Scientist: The target is a bacterial helix-turn-helix protein, or possibly one domain of it.

Its sequence is: MNYSINDLIISFDEKNNTKENTAAAFRLLRYATGMNRKELSEYLHIPYNTMRDWEQGLRTMPPYVFELIFYKLSKENKFIHKK

The starting minibinder is: GKKPKAVITDKGIIKLASGKTMTLKALISNKRLVRRFAEKVKEKAKKVKDYREESEAGEEIMEEALEEVVEEALEEEEEQ

Predicted starting complex, target first:
């Protein structure tokens, strides 16, 4: 399955996406890694509070940020939920 | 041991116990599916008194919601 960056960008248009939907998408992404917030923040070099605010729907993650995070995790084989 | 309802592979593929699959990317790129997933997690969390997202109960809720959303999405595709 081939994905282009353009396919992902349309999912996070602010008018059509709430902070809650973006938060749910990012929570699912972290769940897929099996990491807690601290571990993922250290892995991605993103401040813990920024990630917390994204997950709680207090801050809207820009669409390209989500796509880059997803790409990095996929390429580095980090989607391993062990439970 | 109990067989998990849904697992996510290192390639980002969601595999259901039924053998059905959907990519993680396809799910999270679809705003309707993400909204449905959020709704299911919220509904299931109401049944747990001291709900915490990183607890065992929180992980079970995520697994169950994931299975249900993927099943619904695949059924909708077949009906269209």
């Amino acid at each position: 399955m081939n994905y282009s960056i353009n396919d992902l960008i349309i999912s996070f248009d602010e008018k059509n996406n709430t902070k809650e939907n973006t938060a749910a998408a990012f929570r699912l992404l972290r769940y897929a890694t099996g990491m807690n917030r601290k571990e993922l923040s250290e892995y991605l070099h993103i401040p813990y509070n920024t990630m917390r605010d994204w997950e709680q729907g207090l801050r809207t993650m820009p669409p390209y940020v989500f796509e880059l995070i997803f790409y990095k995790l996929s390429k580095e084989n980090k989607f391993i939920h062990k439970k | 041991g109990k067989k998990p309802k849904a697992v996510i592979t290192d390639k980002g593929i969601i595999k259901l116990a039924s053998g059905k699959t959907m990519t993680l990317k396809a799910l999270i790129s679809n705003k309707r599916l993400v909204r449905r997933f959020a709704e299911k997690v919220k509904e299931k969390a109401k049944k747990v008194k001291d709900y915490r997202e990183e607890s065992e109960a929180g992980e079970e809720i995520m697994e169950e919601a994931l299975e249900e959303v993927v099943e619904e999405a695949l059924e909708e595709e077949e009906e269209q």

Where do they meet?

Colleague: On a mostly helical surface, where target L28, Y31, F70 and F79 offer hydrophobic contacts and target R30 and R37 offer positive charge. All structures and binding effects here are predictions, and none is a measurement. Each binder mutant is compared with the working design, the best so far.

Scientist: Is predicted binding stronger or weaker for T9W/K11I/K31Y/F37S?

Colleague: Much weaker, with no reliable placement on the target. Originally, binder T9 and K11 graze target F79, binder K31 meets target N16, and binder F37 rests on target L28. Losing that aromatic ring may matter, but the four effects can't be separated.

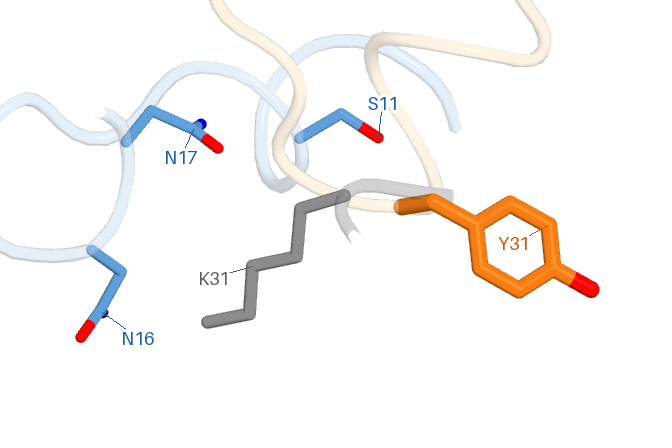
K31Y overlaid on the earlier pose, with the old side chain gray, the new one orange, and target S11, N16 and N17 blue. In every panel, a dashed line is a polar contact in that particular model; only those that persist from model to model count as bonds in the text.

Scientist: What affinity change is expected for L24S?

Colleague: A large decrease. This leucine in the binder's first helix nestles against target L28, F70 and F79. With serine, no dependable complex emerges, probably because a small polar group can't fill that hydrophobic patch.

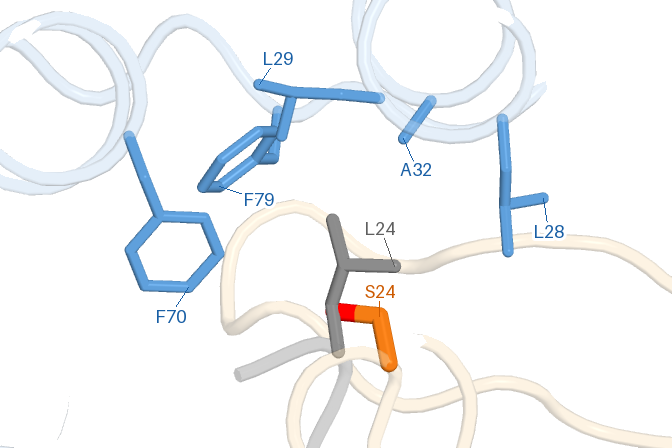
L24S with target L28, L29, A32, F70 and F79.

Scientist: Would V41E leave binding unaffected?

Colleague: No, predicted binding rises sharply. Valine, in the binder's second helix, has no lasting target contact, whereas glutamate lies against target R27 and forms a salt bridge. Its extra reach and negative charge appear to suit the arginine. This becomes the working design.

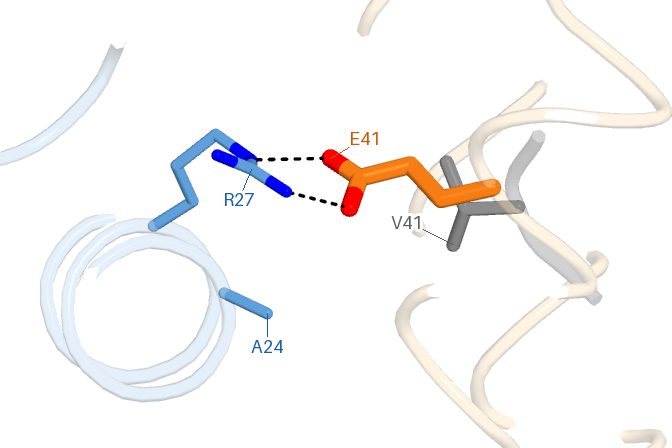
V41E with target A24 and R27.

Scientist: Does P4S make modelled binding stronger or weaker?

Colleague: Neither; it's about equal. Both proline and serine stay clear of the target in this binder loop, and the proline is kept.

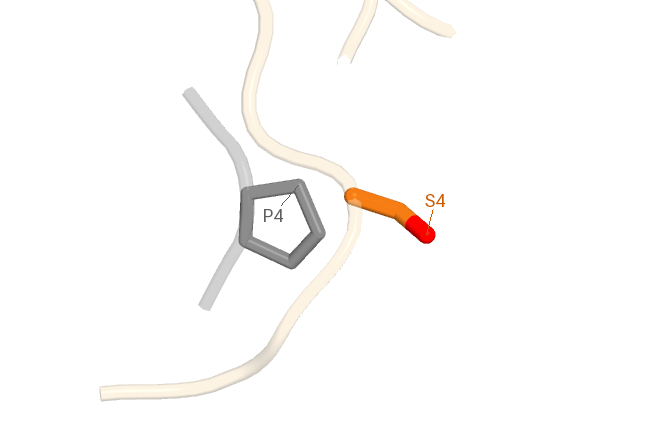
P4S, with no target residue near enough to draw.

Scientist: How is affinity expected to change with F37Y?

Colleague: It decreases. The ring, on the binder's second helix, still meets target L28 and adds target A24. However, binder L27 and I28 lose target L28, and binder V34 loses target A25. Accommodating the hydroxyl may loosen the surrounding hydrophobic fit.

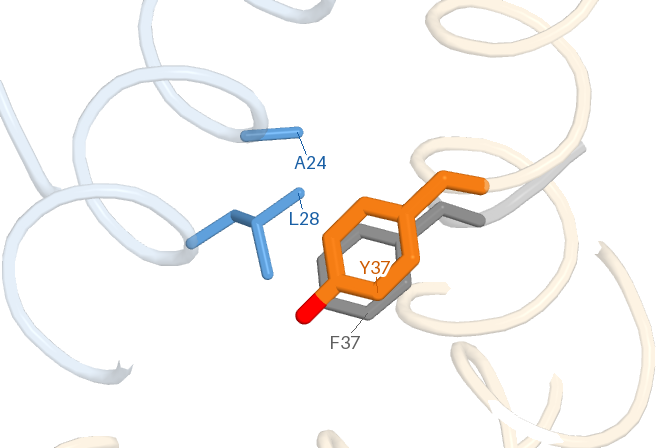
F37Y with target A24 and L28.

Scientist: Is it true that E67V would leave binding as it is?

Colleague: No, it's predicted to rise. Neither residue has a steady target contact from this spot in the binder's third helix, so contacts don't explain the gain. E67V joins V41E in the working design.

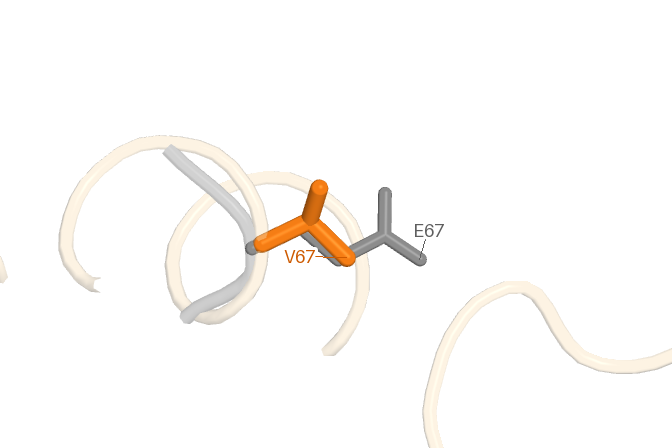
E67V, with no target residue close enough to show.

Scientist: Stronger or weaker for G12I/K31Y/R35Q/F37W?

Colleague: Much weaker in the prediction, which finds no convincing bound arrangement. Beforehand, binder G12 brushes target F79, binder K31 and R35 brush target N21, and binder F37 sits on target L28. Bulkier side chains may crowd the interface, though no single mutation can be blamed.

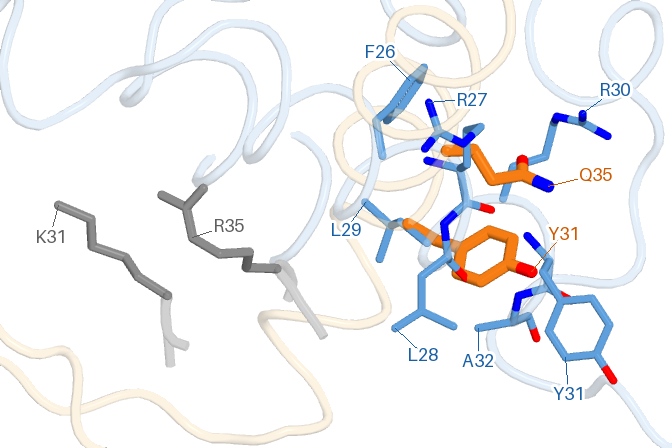
K31Y and R35Q overlaid on the earlier pose, with target residues F26 through A32.

Scientist: What is the expected effect of A6F on affinity?

Colleague: A large decrease. Alanine, in the binder's first strand, has no stable target contact, and phenylalanine only skims target K82. Although some contacts form elsewhere, binder I8 loses target Y31, and binder D10 loses both target I80 and its backbone hydrogen bond to target F79. The ring seems to disturb this edge of the interface.

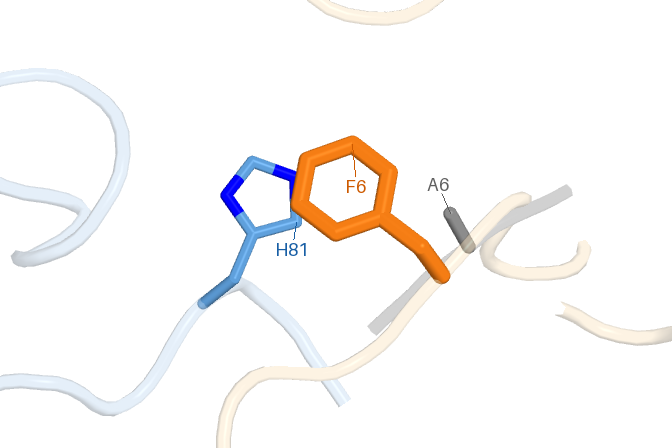
A6F with target H81.

Scientist: Would binding be unaffected by D10E?

Colleague: Yes, essentially, as modelled. Either acid in this binder loop touches target N77 and I80 and hydrogen-bonds to target F79. That bond joins the two backbones, which may be why the longer side chain matters little. Aspartate stays.

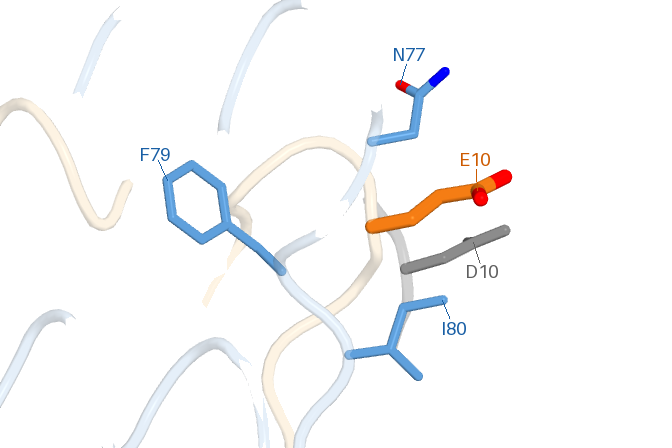
D10E with target N77, F79 and I80.

Scientist: Is P4G predicted to bind more strongly or more weakly?

Colleague: About equally. Glycine allows more backbone freedom than proline, but this binder loop position still doesn't engage the target. The working design is unchanged.

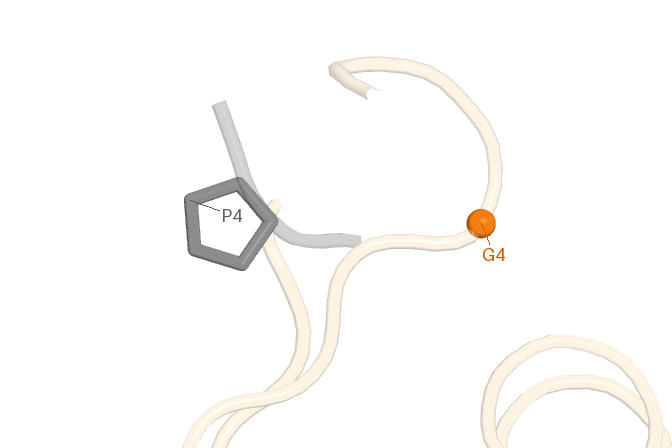
P4G, with the old binder overlaid on the new pose and no target residue near enough to draw.

Scientist: What affinity change is expected from E41V?

Colleague: A large decrease. Going back to valine removes the salt bridge to target R27 and leaves only a glancing touch. Binder E53 pairs with that arginine instead, apparently without making up the loss.

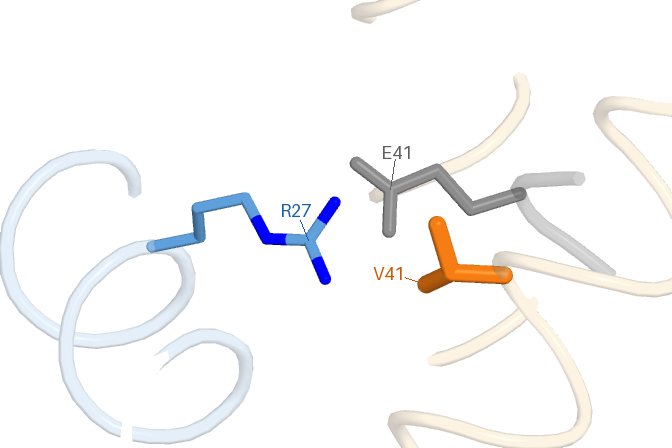
E41V with target R27.

Scientist: Would L24K/E41Q/E53T/L66K leave binding unchanged?

Colleague: No, predicted binding drops steeply, and the binder has no trustworthy position. Lysines replace binder L24, in the hydrophobic patch, and binder L66, which lightly touches target L28 and Y31. The other two mutations remove the charges that pair with target R27 and R37. Any of these could contribute.

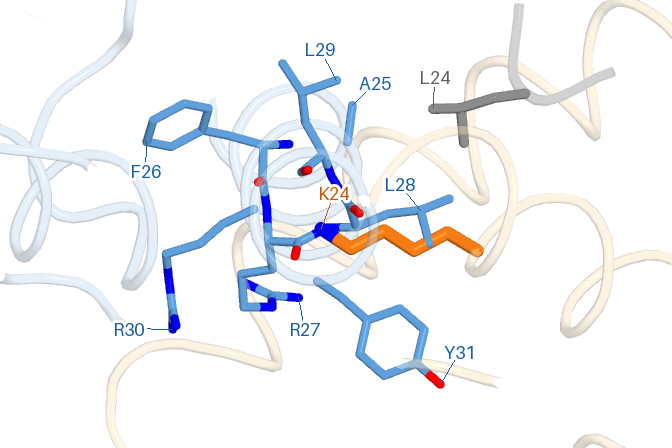
L24K overlaid on the earlier pose, with target residues A25 through Y31.

Scientist: Which word fits predicted binding for P4S/V34L/E41V/E59Q, stronger or weaker?

Colleague: Weaker, by a lot. Binder position 4 remains out of contact, and binder L34 adds target A24 to valine's partners, target N21 and A25. Binder Q59 loses glutamate's hydrogen bond to target H81 and only grazes target Y31. The bridge from binder position 41 to target R27 also goes, and E41V alone is already very costly, so the others needn't be harmful.

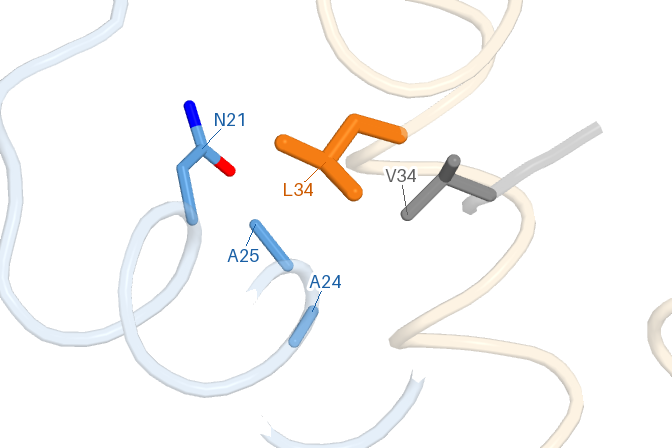
V34L with target N21, A24 and A25.

Scientist: What should M62D do to computed affinity?

Colleague: Lower it greatly. Methionine, in the binder's third helix, lies against target R27 and Y31, while aspartate holds neither. The binder shifts, bringing its I61 onto those residues and breaking the backbone bond between its D10 and target F79. A short, charged group seems a poor substitute for a long nonpolar one, even near arginine.

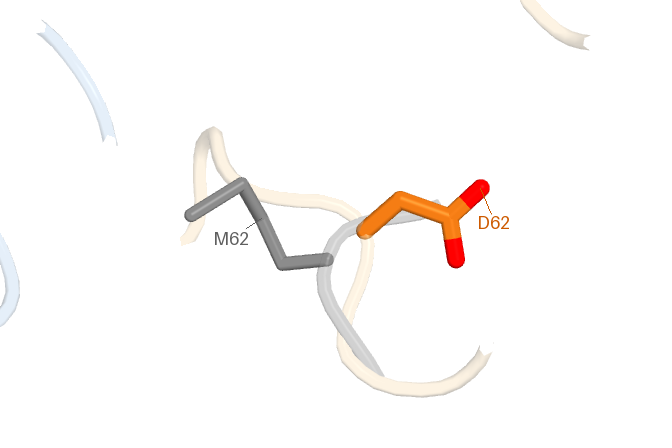
M62D, with the old binder overlaid on the new pose and no target residue close enough to show.

Scientist: Is it true that I8S wouldn't affect binding?

Colleague: Yes, predicted binding hardly moves. Isoleucine, in the binder's first strand, contacts target Y31 and A32 and makes a backbone hydrogen bond to target H81. Serine merely skims target H81 and K82, but binder T9 takes over the backbone bond and the contact with target A32, which may compensate. Isoleucine is retained.

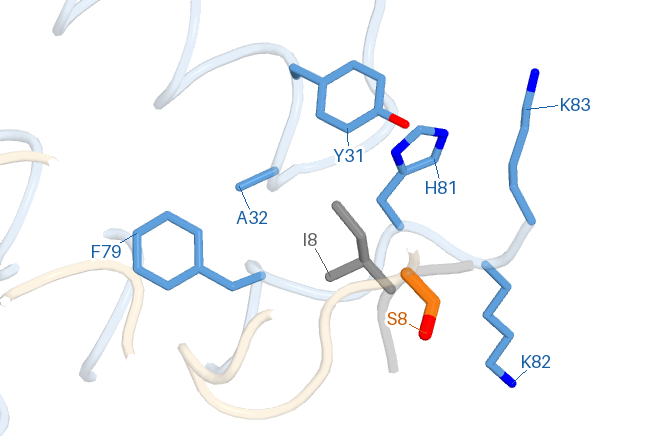
I8S with target Y31, A32, F79, H81, K82 and K83.

Scientist: Stronger or weaker with E53Q?

Colleague: Neither, according to the prediction. This binder loop glutamate forms a salt bridge with target R37 and a hydrogen bond with target Q56, but sits near negatively charged target E55. Glutamine hydrogen-bonds to the same arginine, so lost attraction and relieved repulsion may cancel. Glutamate stays.

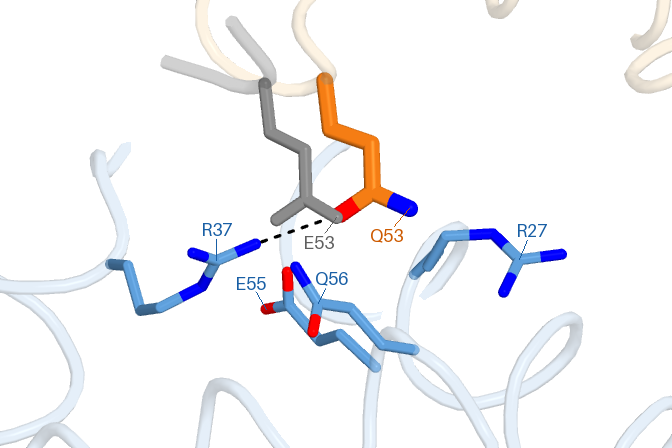
E53Q with target R27, R37, E55 and Q56.

Scientist: What change in affinity is expected for K25S?

Colleague: None to speak of. Serine, like lysine, touches target F70 from the binder's first helix, suggesting that length and charge are dispensable here. It isn't carried forward.

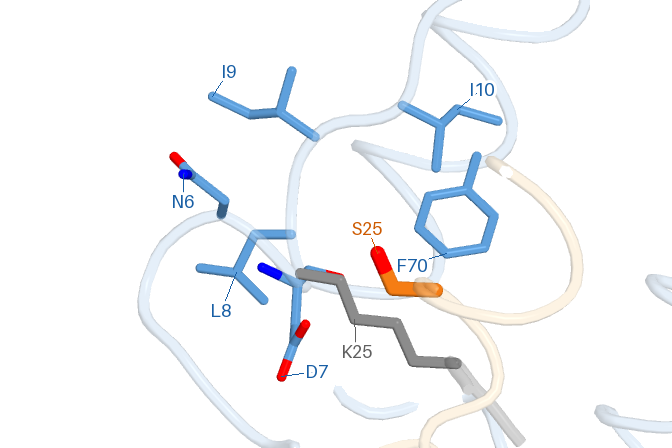
K25S with target residues N6 through I10 and F70.

Scientist: Would K31P/G58A/I61V/L74A leave binding unaffected?

Colleague: No, modelled binding rises. Proline, in the binder's second helix, settles against target N16, which lysine only brushes in the working design. The other three positions, in its third helix, lack steady target contacts before and after. Binder E53 also gains packing with target Q56, and binder M62 with target L28. Proline and alanine might stiffen the binder, but the credit belongs to the set, and all four enter the working design.

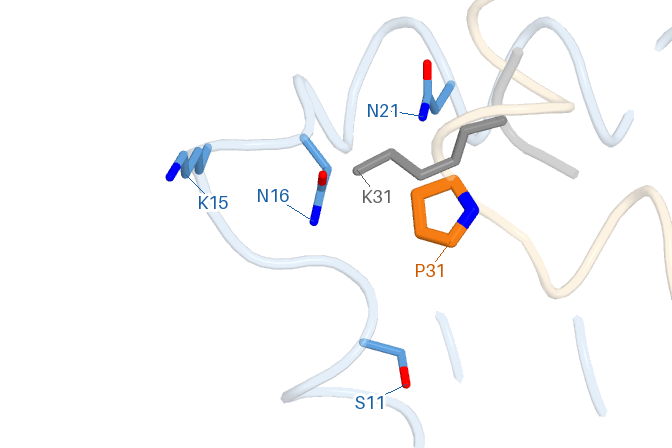
K31P with target S11, K15, N16 and N21.

Scientist: Is predicted binding stronger or weaker for M62Y?

Colleague: Weaker. Tyrosine keeps methionine's contacts with target R27 and Y31 but loses target L28, and binder K11 loses a hydrogen bond to target N77. A rigid ring probably fits this space less well than a flexible chain.

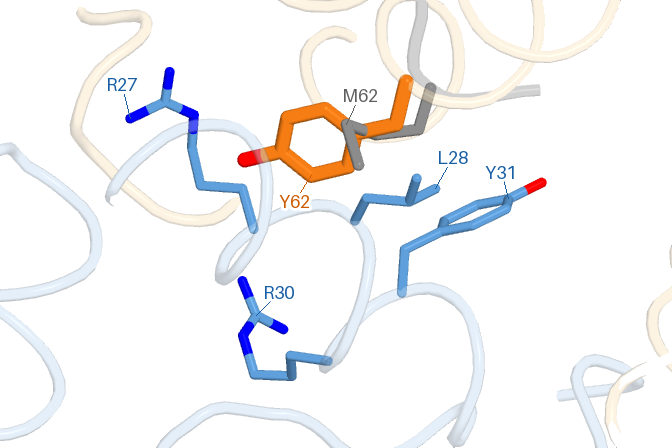
M62Y with target R27, L28, R30 and Y31.

Scientist: Which design comes out best overall?

Colleague: The one carrying K31P/V41E/G58A/I61V/E67V/L74A. It's predicted to bind far better than the start, with a confidently modelled interface.

Its sequence is: GKKPKAVITDKGIIKLASGKTMTLKALISNPRLVRRFAEKEKEKAKKVKDYREESEAAEEVMEEALVEVVEEAAEEEEEQ

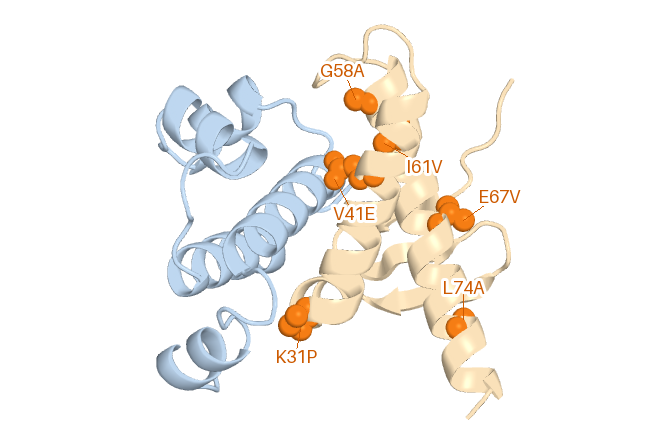
The whole final complex, with the target pale blue, the binder pale orange and side chains that differ from the start as orange spheres.

Scientist: So what does this target want from a binder?

Colleague: The predictions favor a hydrophobic center around target L28, supplied by leucine at binder position 24, phenylalanine at 37 and flexible methionine at 62, with binder L27 and I28 alongside. Next to it, they strongly favor glutamate at binder position 41 to pair with target R27. They also favor E67V and the K31P/G58A/I61V/L74A set, for less clear reasons.

At the edges, the favored design keeps backbone hydrogen bonds to target F79 and H81 and places acidic side chains by target R37. Binder positions 4, 8, 10, 25 and 53 tolerate the single mutations tried. In the binder, the predictions argue against a small polar residue at 24, aspartate at 62, tyrosine at 37 or 62, a bulky ring at 6, and giving up the salt bridge at 41.